# Mutations in a nanobody designed against a bacterial plasmid stabilization protein

The target, a bacterial plasmid stabilization protein: MVRLSRRAEKALLVLDARLQERVKEAIRELAGSPLSGKKLKGQFEGLRSYRLGPLRIVYRFTKDWLEVAFVDYRKDVYR

The starting nanobody binder, numbered sequentially along its chain: QVQLQESGGGLVQPGGSLTLSCAASGYGASKLVGGWFRQAPGKENEGVAAISSSGSRTTYADSVKGRFTISRDNAKDTVYLRMNSLKPEDTAIYYCASSSDGILSYLFFDYWGQGTQVTVSS

In silico complex, binder last:
């Protein structure tokens, strides 16, 4: 089973409709392939990041559930 | 096209029980994930519970675990929410919804009922 944090839901609501649908589809795909994202380290240890164009989807999972922790724009590409 | 109708809402005292029903009609209704959501005054929409199309898998919001039970009867195309040990905090409009996936977020549910009021007060 999959759930979104409140932060993740709010992030989706402010996206334009095209990006919102792309993010929703990516979340559906992660539900079936939770290892697709890259493991994070440091303060985000235990989380994974899935790249989606200008966005990343940060999530964690167990064998029973997946939680999307947040979605934001990737900052590290253009300083 | 799936249509949903809630029933069973009402006024109940704290500690009481209610069962909500969500009757579905339309092609493919039994193949959809069923969900219950609620919205209290001044609060955002909250996912309460979801059940797989077969009924074999369920999930609950932490705030209702152990008190609420979602179930379904696919012969009747009906999803139920049995609510026990009700608290004033459970006061809300309860909506049933259906989806082709099992993501417990209102952003992922495609079909919605009109809502039924549940009020818990002494």
């Amino acid at each position: 089973m999959v759930r979104l944090s409140r932060r993740a839901e709010k992030a989706l609501l402010v996206l334009d409709a095209r990006l919102q649908e792309r993010v929703k589809e990516a979340i559906r795909e992660l539900a079936g392939s939770p290892l697709s994202g890259k493991k994070l380290k440091g303060q985000f240890e235990g989380l994974r990041s899935y790249r989606l164009g200008p966005l990343r989807i940060v999530y964690r999972f167990t064998k029973d559930w997946l939680e999307v922790a947040f979605v934001d724009y990737r900052k590290d590409v253009y300083r | 096209q799936v249509q949903l109708q809630e029933s069973g809402g009402g006024l109940v005292q704290p500690g009481g029980s209610l069962t909500l029903s969500c009757a579905a009609s339309g092609y493919g209704a039994s193949k959809l994930v069923g969900g219950w959501f609620r919205q209290a005054p001044g609060k955002e929409n909250e996912g309460v519970a979801a059940i797989s199309s077969s009924g074999s898998r369920t999930t609950y919001a932490d705030s209702v675990k152990g008190r609420f039970t979602i179930s379904r009867d696919n012969a009747k195309d009906t999803v139920y929410l049995r609510m026990n040990s009700l608290k004033p905090e459970d006061t809300a409009i309860y909506y049933c919804a259906s989806s082709s996936d099992g993501i417990l977020s209102y952003l992922f549910f495609d079909y919605w009922g009109q809502g039924t009021q549940v009020t818990v007060s002494s």

Every structure and every effect on binding described here was predicted by computation, not measured.

1. The first trial put methionine in place of the binder's Thr59, arginine in place of Ser105 and phenylalanine in place of Leu107. Thr59, in CDR2, had rested on target Met1. In CDR3, Ser105 had met target Leu4 and hydrogen-bonded to Glu9, while Leu107 had lain against target Glu9, Leu12 and Leu13, with a backbone hydrogen bond to Lys24. With these mutations, the predicted hold on the target loosened. No reliable binding arrangement emerged, and no single mutation could be blamed.

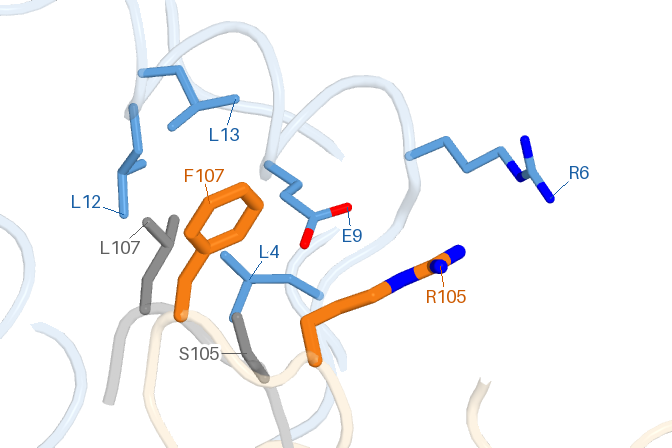
Phe107 and Arg105 near target Leu4, Glu9, Leu12 and Leu13, with old side chains gray, new ones orange and target residues blue. Dashes in these pictures mark polar contacts in a single prediction; only those that persist from model to model count as bonds in the text.

2. Methionine in place of Ser105 was tried alone, removing the small side chain that sat between target Leu4 and Glu9. Of the two, the current lead (still the starting design) and the variant, the better predicted binder was the lead. The variant could not be placed with confidence. Methionine is longer and lacks a hydroxyl, so it may have crowded the site while giving up the hydrogen bond.

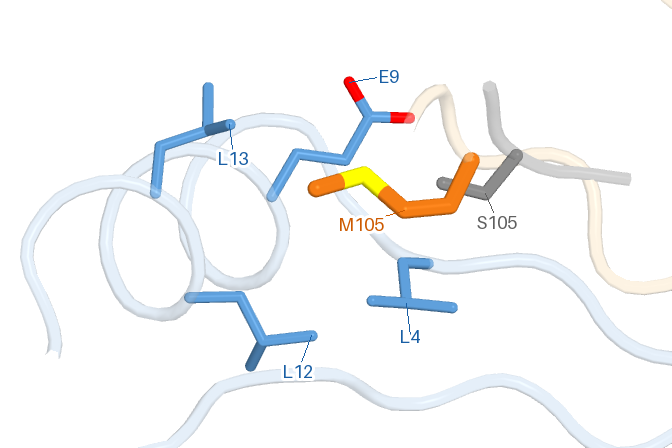
Methionine in place of Ser105, with target Leu4, Glu9, Leu12 and Leu13.

3. Tyrosine in place of Leu107 changed the side chain lying on the target's helical residues Glu9, Leu12 and Leu13. For this variant, predicted binding deteriorated, and its position on the target was uncertain. A broad, rigid ring probably fitted that surface less well than a branched aliphatic group.

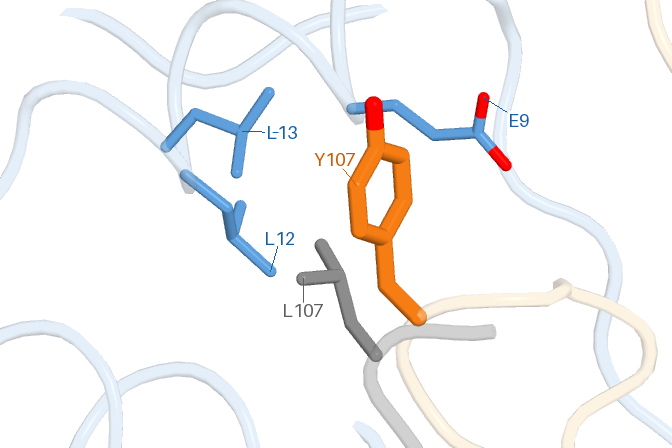
Tyrosine in place of Leu107, with target Glu9, Leu12 and Leu13.

4. Tyrosine in place of Leu104 altered a CDR3 residue whose backbone hydrogen-bonded to that of Val2, in a target strand. The mutation had essentially no effect on predicted binding and was not kept. Tyr104 preserved the bond and added contact with target Met1, so there appeared to be room for a ring, though this one brought no net gain.

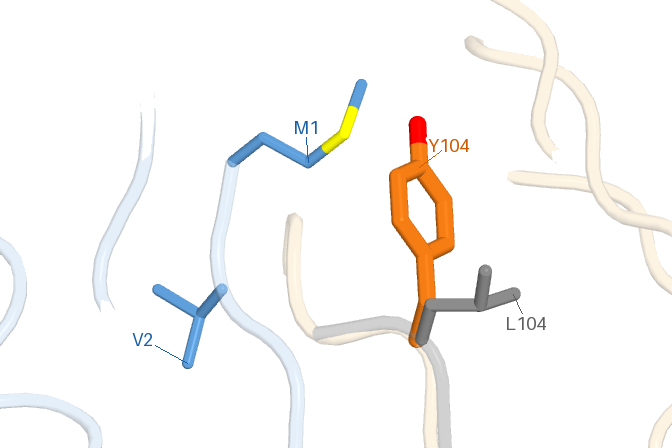
Tyrosine in place of Leu104, with target Met1 and Val2.

5. This trial combined threonine in place of Val33, methionine in place of Thr59 and arginine in place of Tyr106. Val33, in CDR1, had made no consistent contact, Thr59 had touched target Met1, and Tyr106 had leaned on target Glu9. The combination merited attention because it improved predicted binding, and it became the current lead. Thr33 grazed target Met1, Met59 reached across target Met1, Arg3 and Trp65, and Arg106 lightly touched target Glu9 and Leu13. Wider packing by methionine and a positive charge near glutamate were both plausible contributors, but this trial could not separate them.

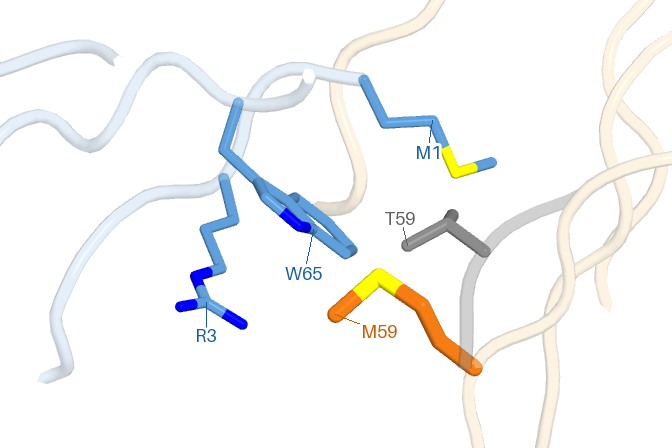
Methionine in place of Thr59, with target Met1, Arg3 and Trp65.

6. Serine went in place of both Arg57 and Arg106, and phenylalanine in place of Leu107. Arg57, in CDR2, had brushed target Met1 and Asp64, Arg106 had brushed target Glu9 and Leu13, and Leu107 had covered target Glu9, Leu12 and Leu13. Predicted affinity afterward was greatly reduced, with no dependable model of the complex. Losing two positive charges near acidic residues could have mattered, as could the ring at 107.

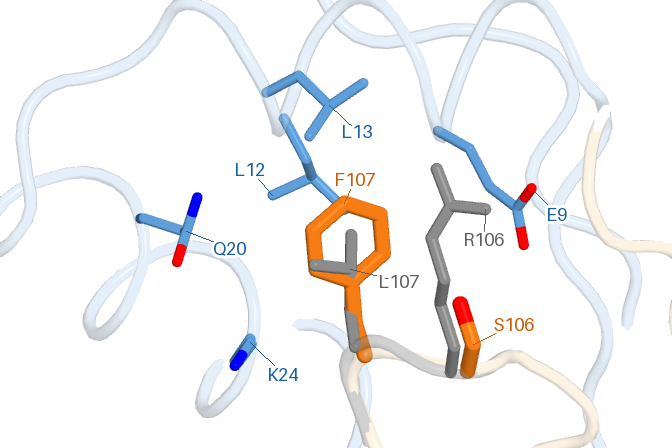
Phe107 and Ser106, with target Glu9, Leu12, Leu13, Gln20 and Lys24.

7. Leucine in place of Ser105 was combined with tyrosine in place of both Leu107 and Phe108. The first two positions had met the target around Glu9, and Phe108 had nestled against target Leu4, Lys24, Ile27 and Arg28. With these mutations, the predicted hold loosened sharply, and the binder found no convincing placement. Enlarging three nearby side chains may have overfilled the site, though the share due to Tyr108 remained unknown.

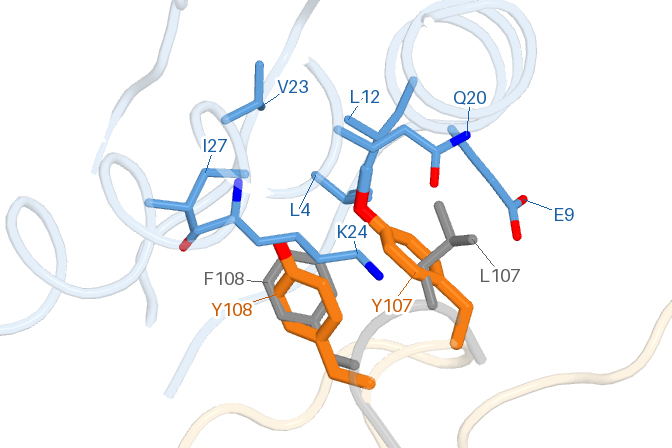
Tyr107 and Tyr108, with target Leu4, Glu9, Leu12, Val23, Lys24 and Ile27.

8. Aspartate in place of Leu104 put a negative charge on the residue paired with the backbone of target Val2. Between the current lead and this variant, the predictions preferred the lead by a wide margin. The variant's binding geometry was unresolved. Although target Arg3 was nearby, a short carboxylate offers little nonpolar surface and is costly to strip of water, which may have outweighed any attraction.

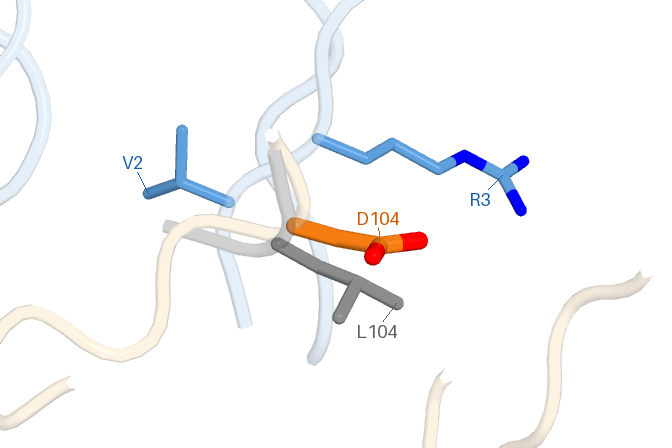
Aspartate in place of Leu104, with target Val2 and Arg3.

9. Arginine in place of Ser100 lengthened a CDR3 residue that had no lasting contact with the target. Predicted binding persisted about unchanged, and the mutation was left behind. Arg100 came near the like charge of target Arg28 without evident penalty, perhaps because it could remain in solvent.

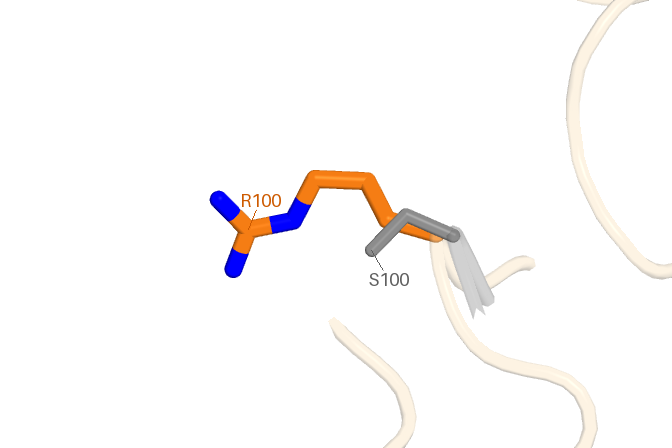
Arginine in place of Ser100, with no target residue close enough to be drawn.

10. Phenylalanine in place of Gly102 added a side chain where the current lead had made only a backbone hydrogen bond to target Val2. The predicted effect was favorable, and the variant became the current lead. Phe102 lay against target Met1 instead of making that bond, and the binder's framework residue Glu44 gained a salt bridge with target Lys10. Covering the nonpolar methionine probably helped, and the distant bridge suggested a small shift in how the binder sat.

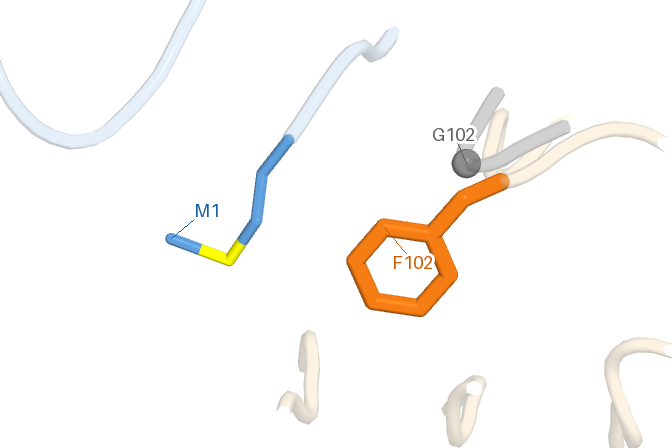
Phenylalanine in place of Gly102, with target Met1.

11. Threonine in place of Met59 restored the starting residue at a position then touching target Met1. The reversal was informative because it impaired predicted binding, so methionine stayed. Thr59 still touched target Met1, and the binder's Glu46 even gained a salt bridge with target Arg6. Methionine thus had value of its own, probably because a longer, flexible nonpolar chain made the better contact.

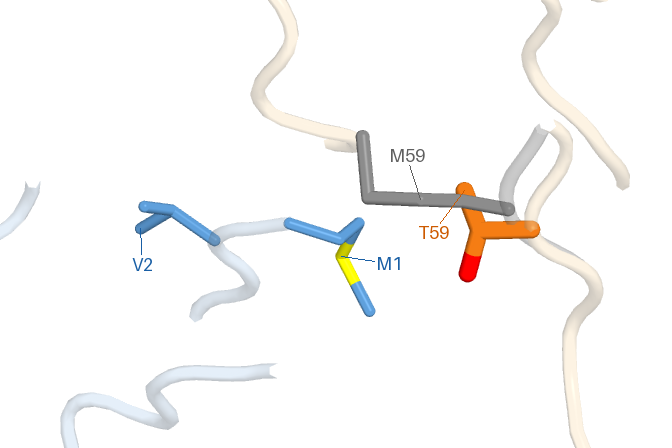
Threonine in place of Met59, with target Met1 and Val2.

12. Proline in place of Leu104 altered the backbone that bonded to target Val2. Predicted affinity fell steeply. Pro104 only skimmed that valine, and the hydrogen bond disappeared. The binder also lost salt bridges from Glu44 to target Lys10 and from Asp62 to target Arg3, along with the contact between Ser105 and target Leu4. Proline has no amide hydrogen and restricts the backbone, so it likely broke the pairing and displaced the loop.

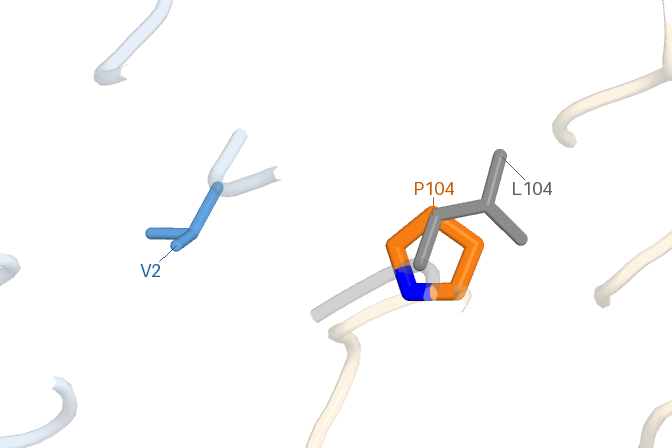
Proline in place of Leu104, with target Val2.

13. Tyrosine in place of Leu107 was tried again in the newer lead, where leucine still lay on target Glu9, Leu12 and Leu13. With this mutation, the modelled hold slackened. Tyr107 kept those contacts and the backbone bond to target Lys24, but the binder's Phe108 left target Leu4 and its Glu44 parted from target Lys10. The ring seemed to be accommodated only at the expense of other contacts.

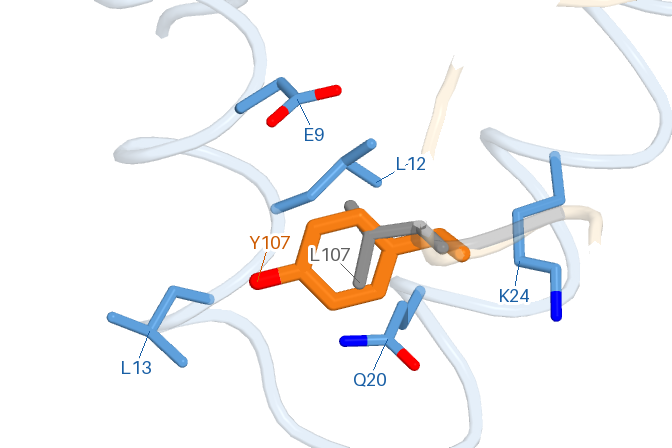
Tyrosine in place of Leu107, with target Glu9, Leu12, Leu13, Gln20 and Lys24.

14. Asparagine in place of Arg106 removed a side chain that by then formed a salt bridge with target Glu9. Of the two designs, the current lead was by far the better predicted binder. Asn106 scarcely reached the glutamate, and the binder's Ser105 lost its contact with target Leu4. A short, neutral amide apparently could not replace arginine's reach and charge.

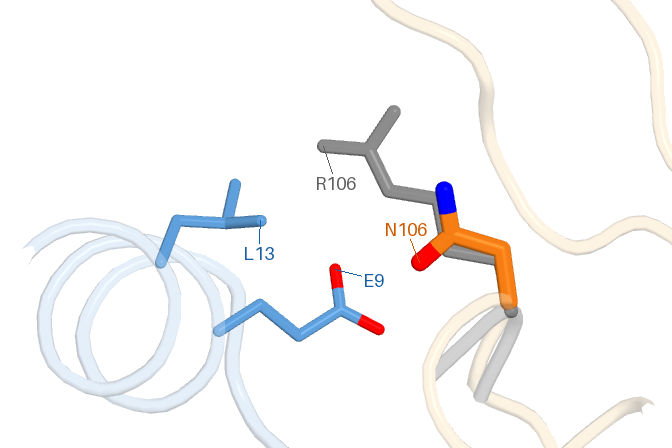
Asparagine in place of Arg106, with target Glu9 and Leu13.

15. Isoleucine in place of Leu104 moved the side chain's branch point closer to the backbone bonded to target Val2. For this variant, predicted binding worsened. Ile104 retained the bond and touched target Arg3, but the binder's Ser105 again came away from target Leu4. Branching so near the main chain may have nudged the adjacent residue out of position.

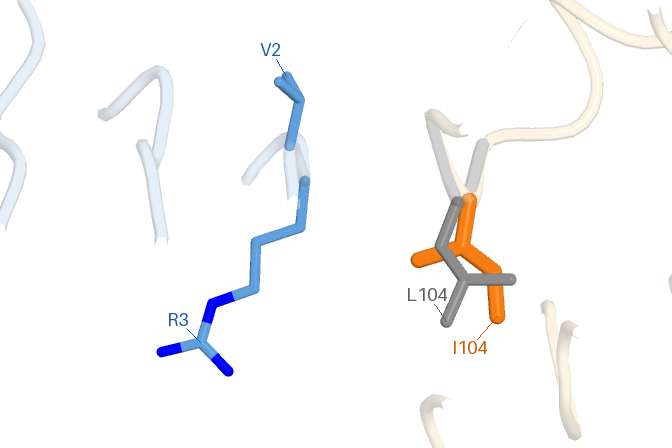
Isoleucine in place of Leu104, with target Val2 and Arg3.

16. Tyrosine in place of Ile103 enlarged a CDR3 residue that had rested on target Val2. The predicted effect was strongly unfavorable, and no trustworthy arrangement of the complex was found. The space beside the valine may suit a compact nonpolar group and exclude a long ring tipped with a hydroxyl.

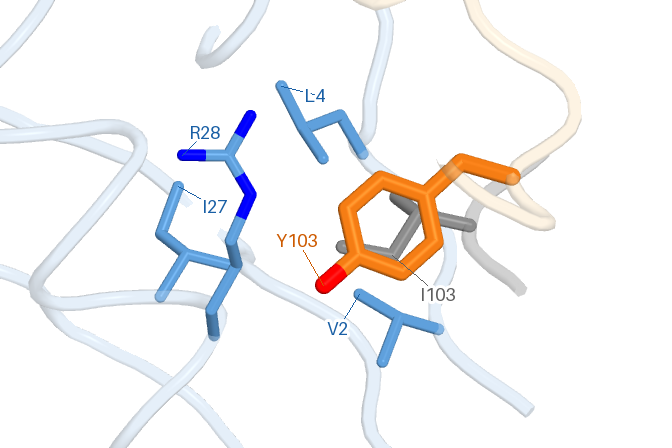
Tyrosine in place of Ile103, with target Val2, Leu4, Ile27 and Arg28.

17. This trial put tyrosine in place of Thr58, glutamate in place of Asp101 and tyrosine in place of Leu107. Thr58, in CDR2, had just touched target Met1, Asp101 had formed a salt bridge with target Arg28, and Leu107 had held its usual site by target Leu12 and Leu13. The set was notable for severely impairing predicted binding, leaving the binder's placement in doubt. Tyr107 had already been detrimental alone, so the effects of the other two mutations could not be judged.

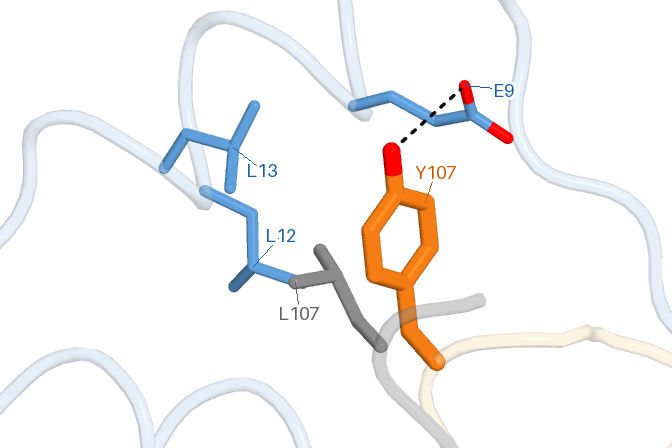
Tyrosine in place of Leu107, with target Glu9, Leu12 and Leu13.

18. Phenylalanine in place of Leu104 set an aromatic ring on the residue paired with target Val2. Predicted affinity improved, and the variant became the current lead. Phe104 kept the backbone bond and lay against target Arg3, although the binder's Asp62 lost its salt bridge to that arginine. A flat ring can pack well along an arginine side chain, which may explain the gain. Tyrosine had been neutral here, but it carried a hydroxyl, touched target Met1 instead and was tried in an earlier lead.

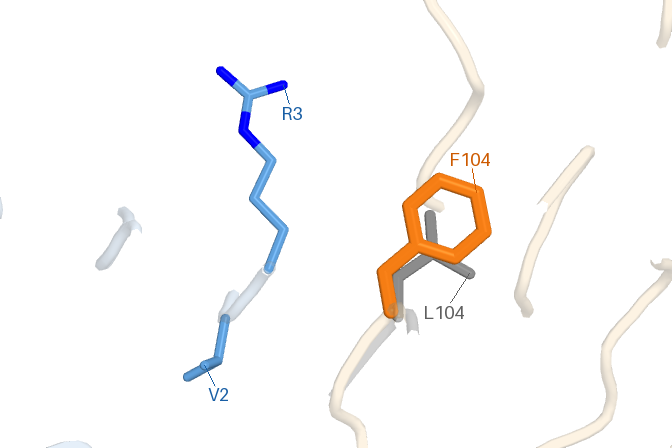
Phenylalanine in place of Leu104, with target Val2 and Arg3.

19. Glutamine in place of Phe104 substituted a polar amide for the ring that lay on target Arg3. With this mutation, the predicted hold weakened greatly. Gln104 still bonded to the backbone of target Val2 but no longer packed against Arg3. Backbone pairing alone therefore seemed insufficient without a suitable nonpolar side chain.

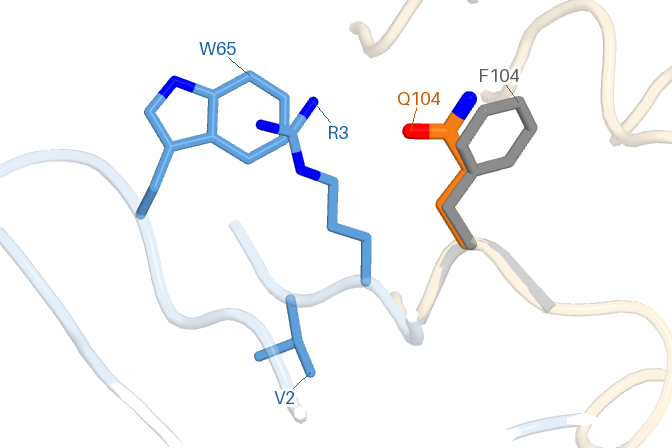
Glutamine in place of Phe104, with target Val2, Arg3 and Trp65.

The best design overall was the lead from trial 18, carrying Thr33, Met59, Phe102, Phe104 and Arg106. It was predicted to bind far better than the starting nanobody, with a confidently modelled interface.

Its sequence: QVQLQESGGGLVQPGGSLTLSCAASGYGASKLTGGWFRQAPGKENEGVAAISSSGSRTMYADSVKGRFTISRDNAKDTVYLRMNSLKPEDTAIYYCASSSDFIFSRLFFDYWGQGTQVTVSS

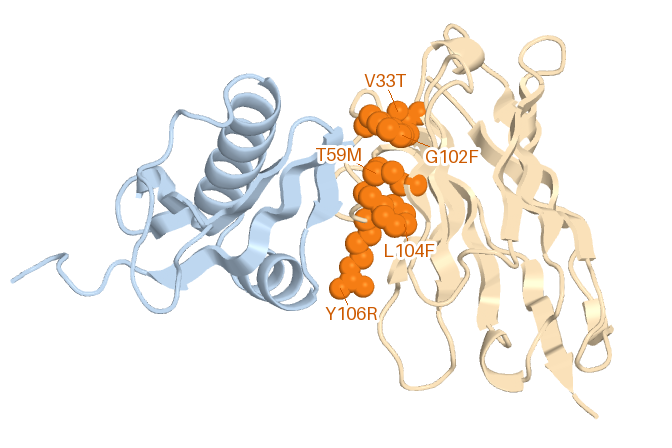
The whole final complex, with the target pale blue, the binder pale orange and side chains that differ from the start as orange spheres.

The predictions favored a binder whose CDR3 spanned the target's first strand and neighboring helices. Along the strand, they favored an intact backbone bond from binder position 104 to target Val2, with phenylalanine there lying on target Arg3, a compact isoleucine at 103 and methionine at 59 against target Met1. Phenylalanine was also preferred to glycine at 102, although its contact with target Met1 was not evident in the final model.

On the helical side, the favored binder kept a small hydrogen-bonding serine at 105 and a long, positive arginine at 106, both engaging target Glu9, with aliphatic Leu107 on target Leu12 and Leu13. The binder's Phe108, against target Leu4, Lys24, Ile27 and Arg28, and its Asp101, paired with target Arg28, completed the interface, though neither was varied alone. The predictions argued against proline, isoleucine, aspartate or glutamine at 104, tyrosine at 103 or 107, added bulk at 105, and a short, neutral side chain at 106.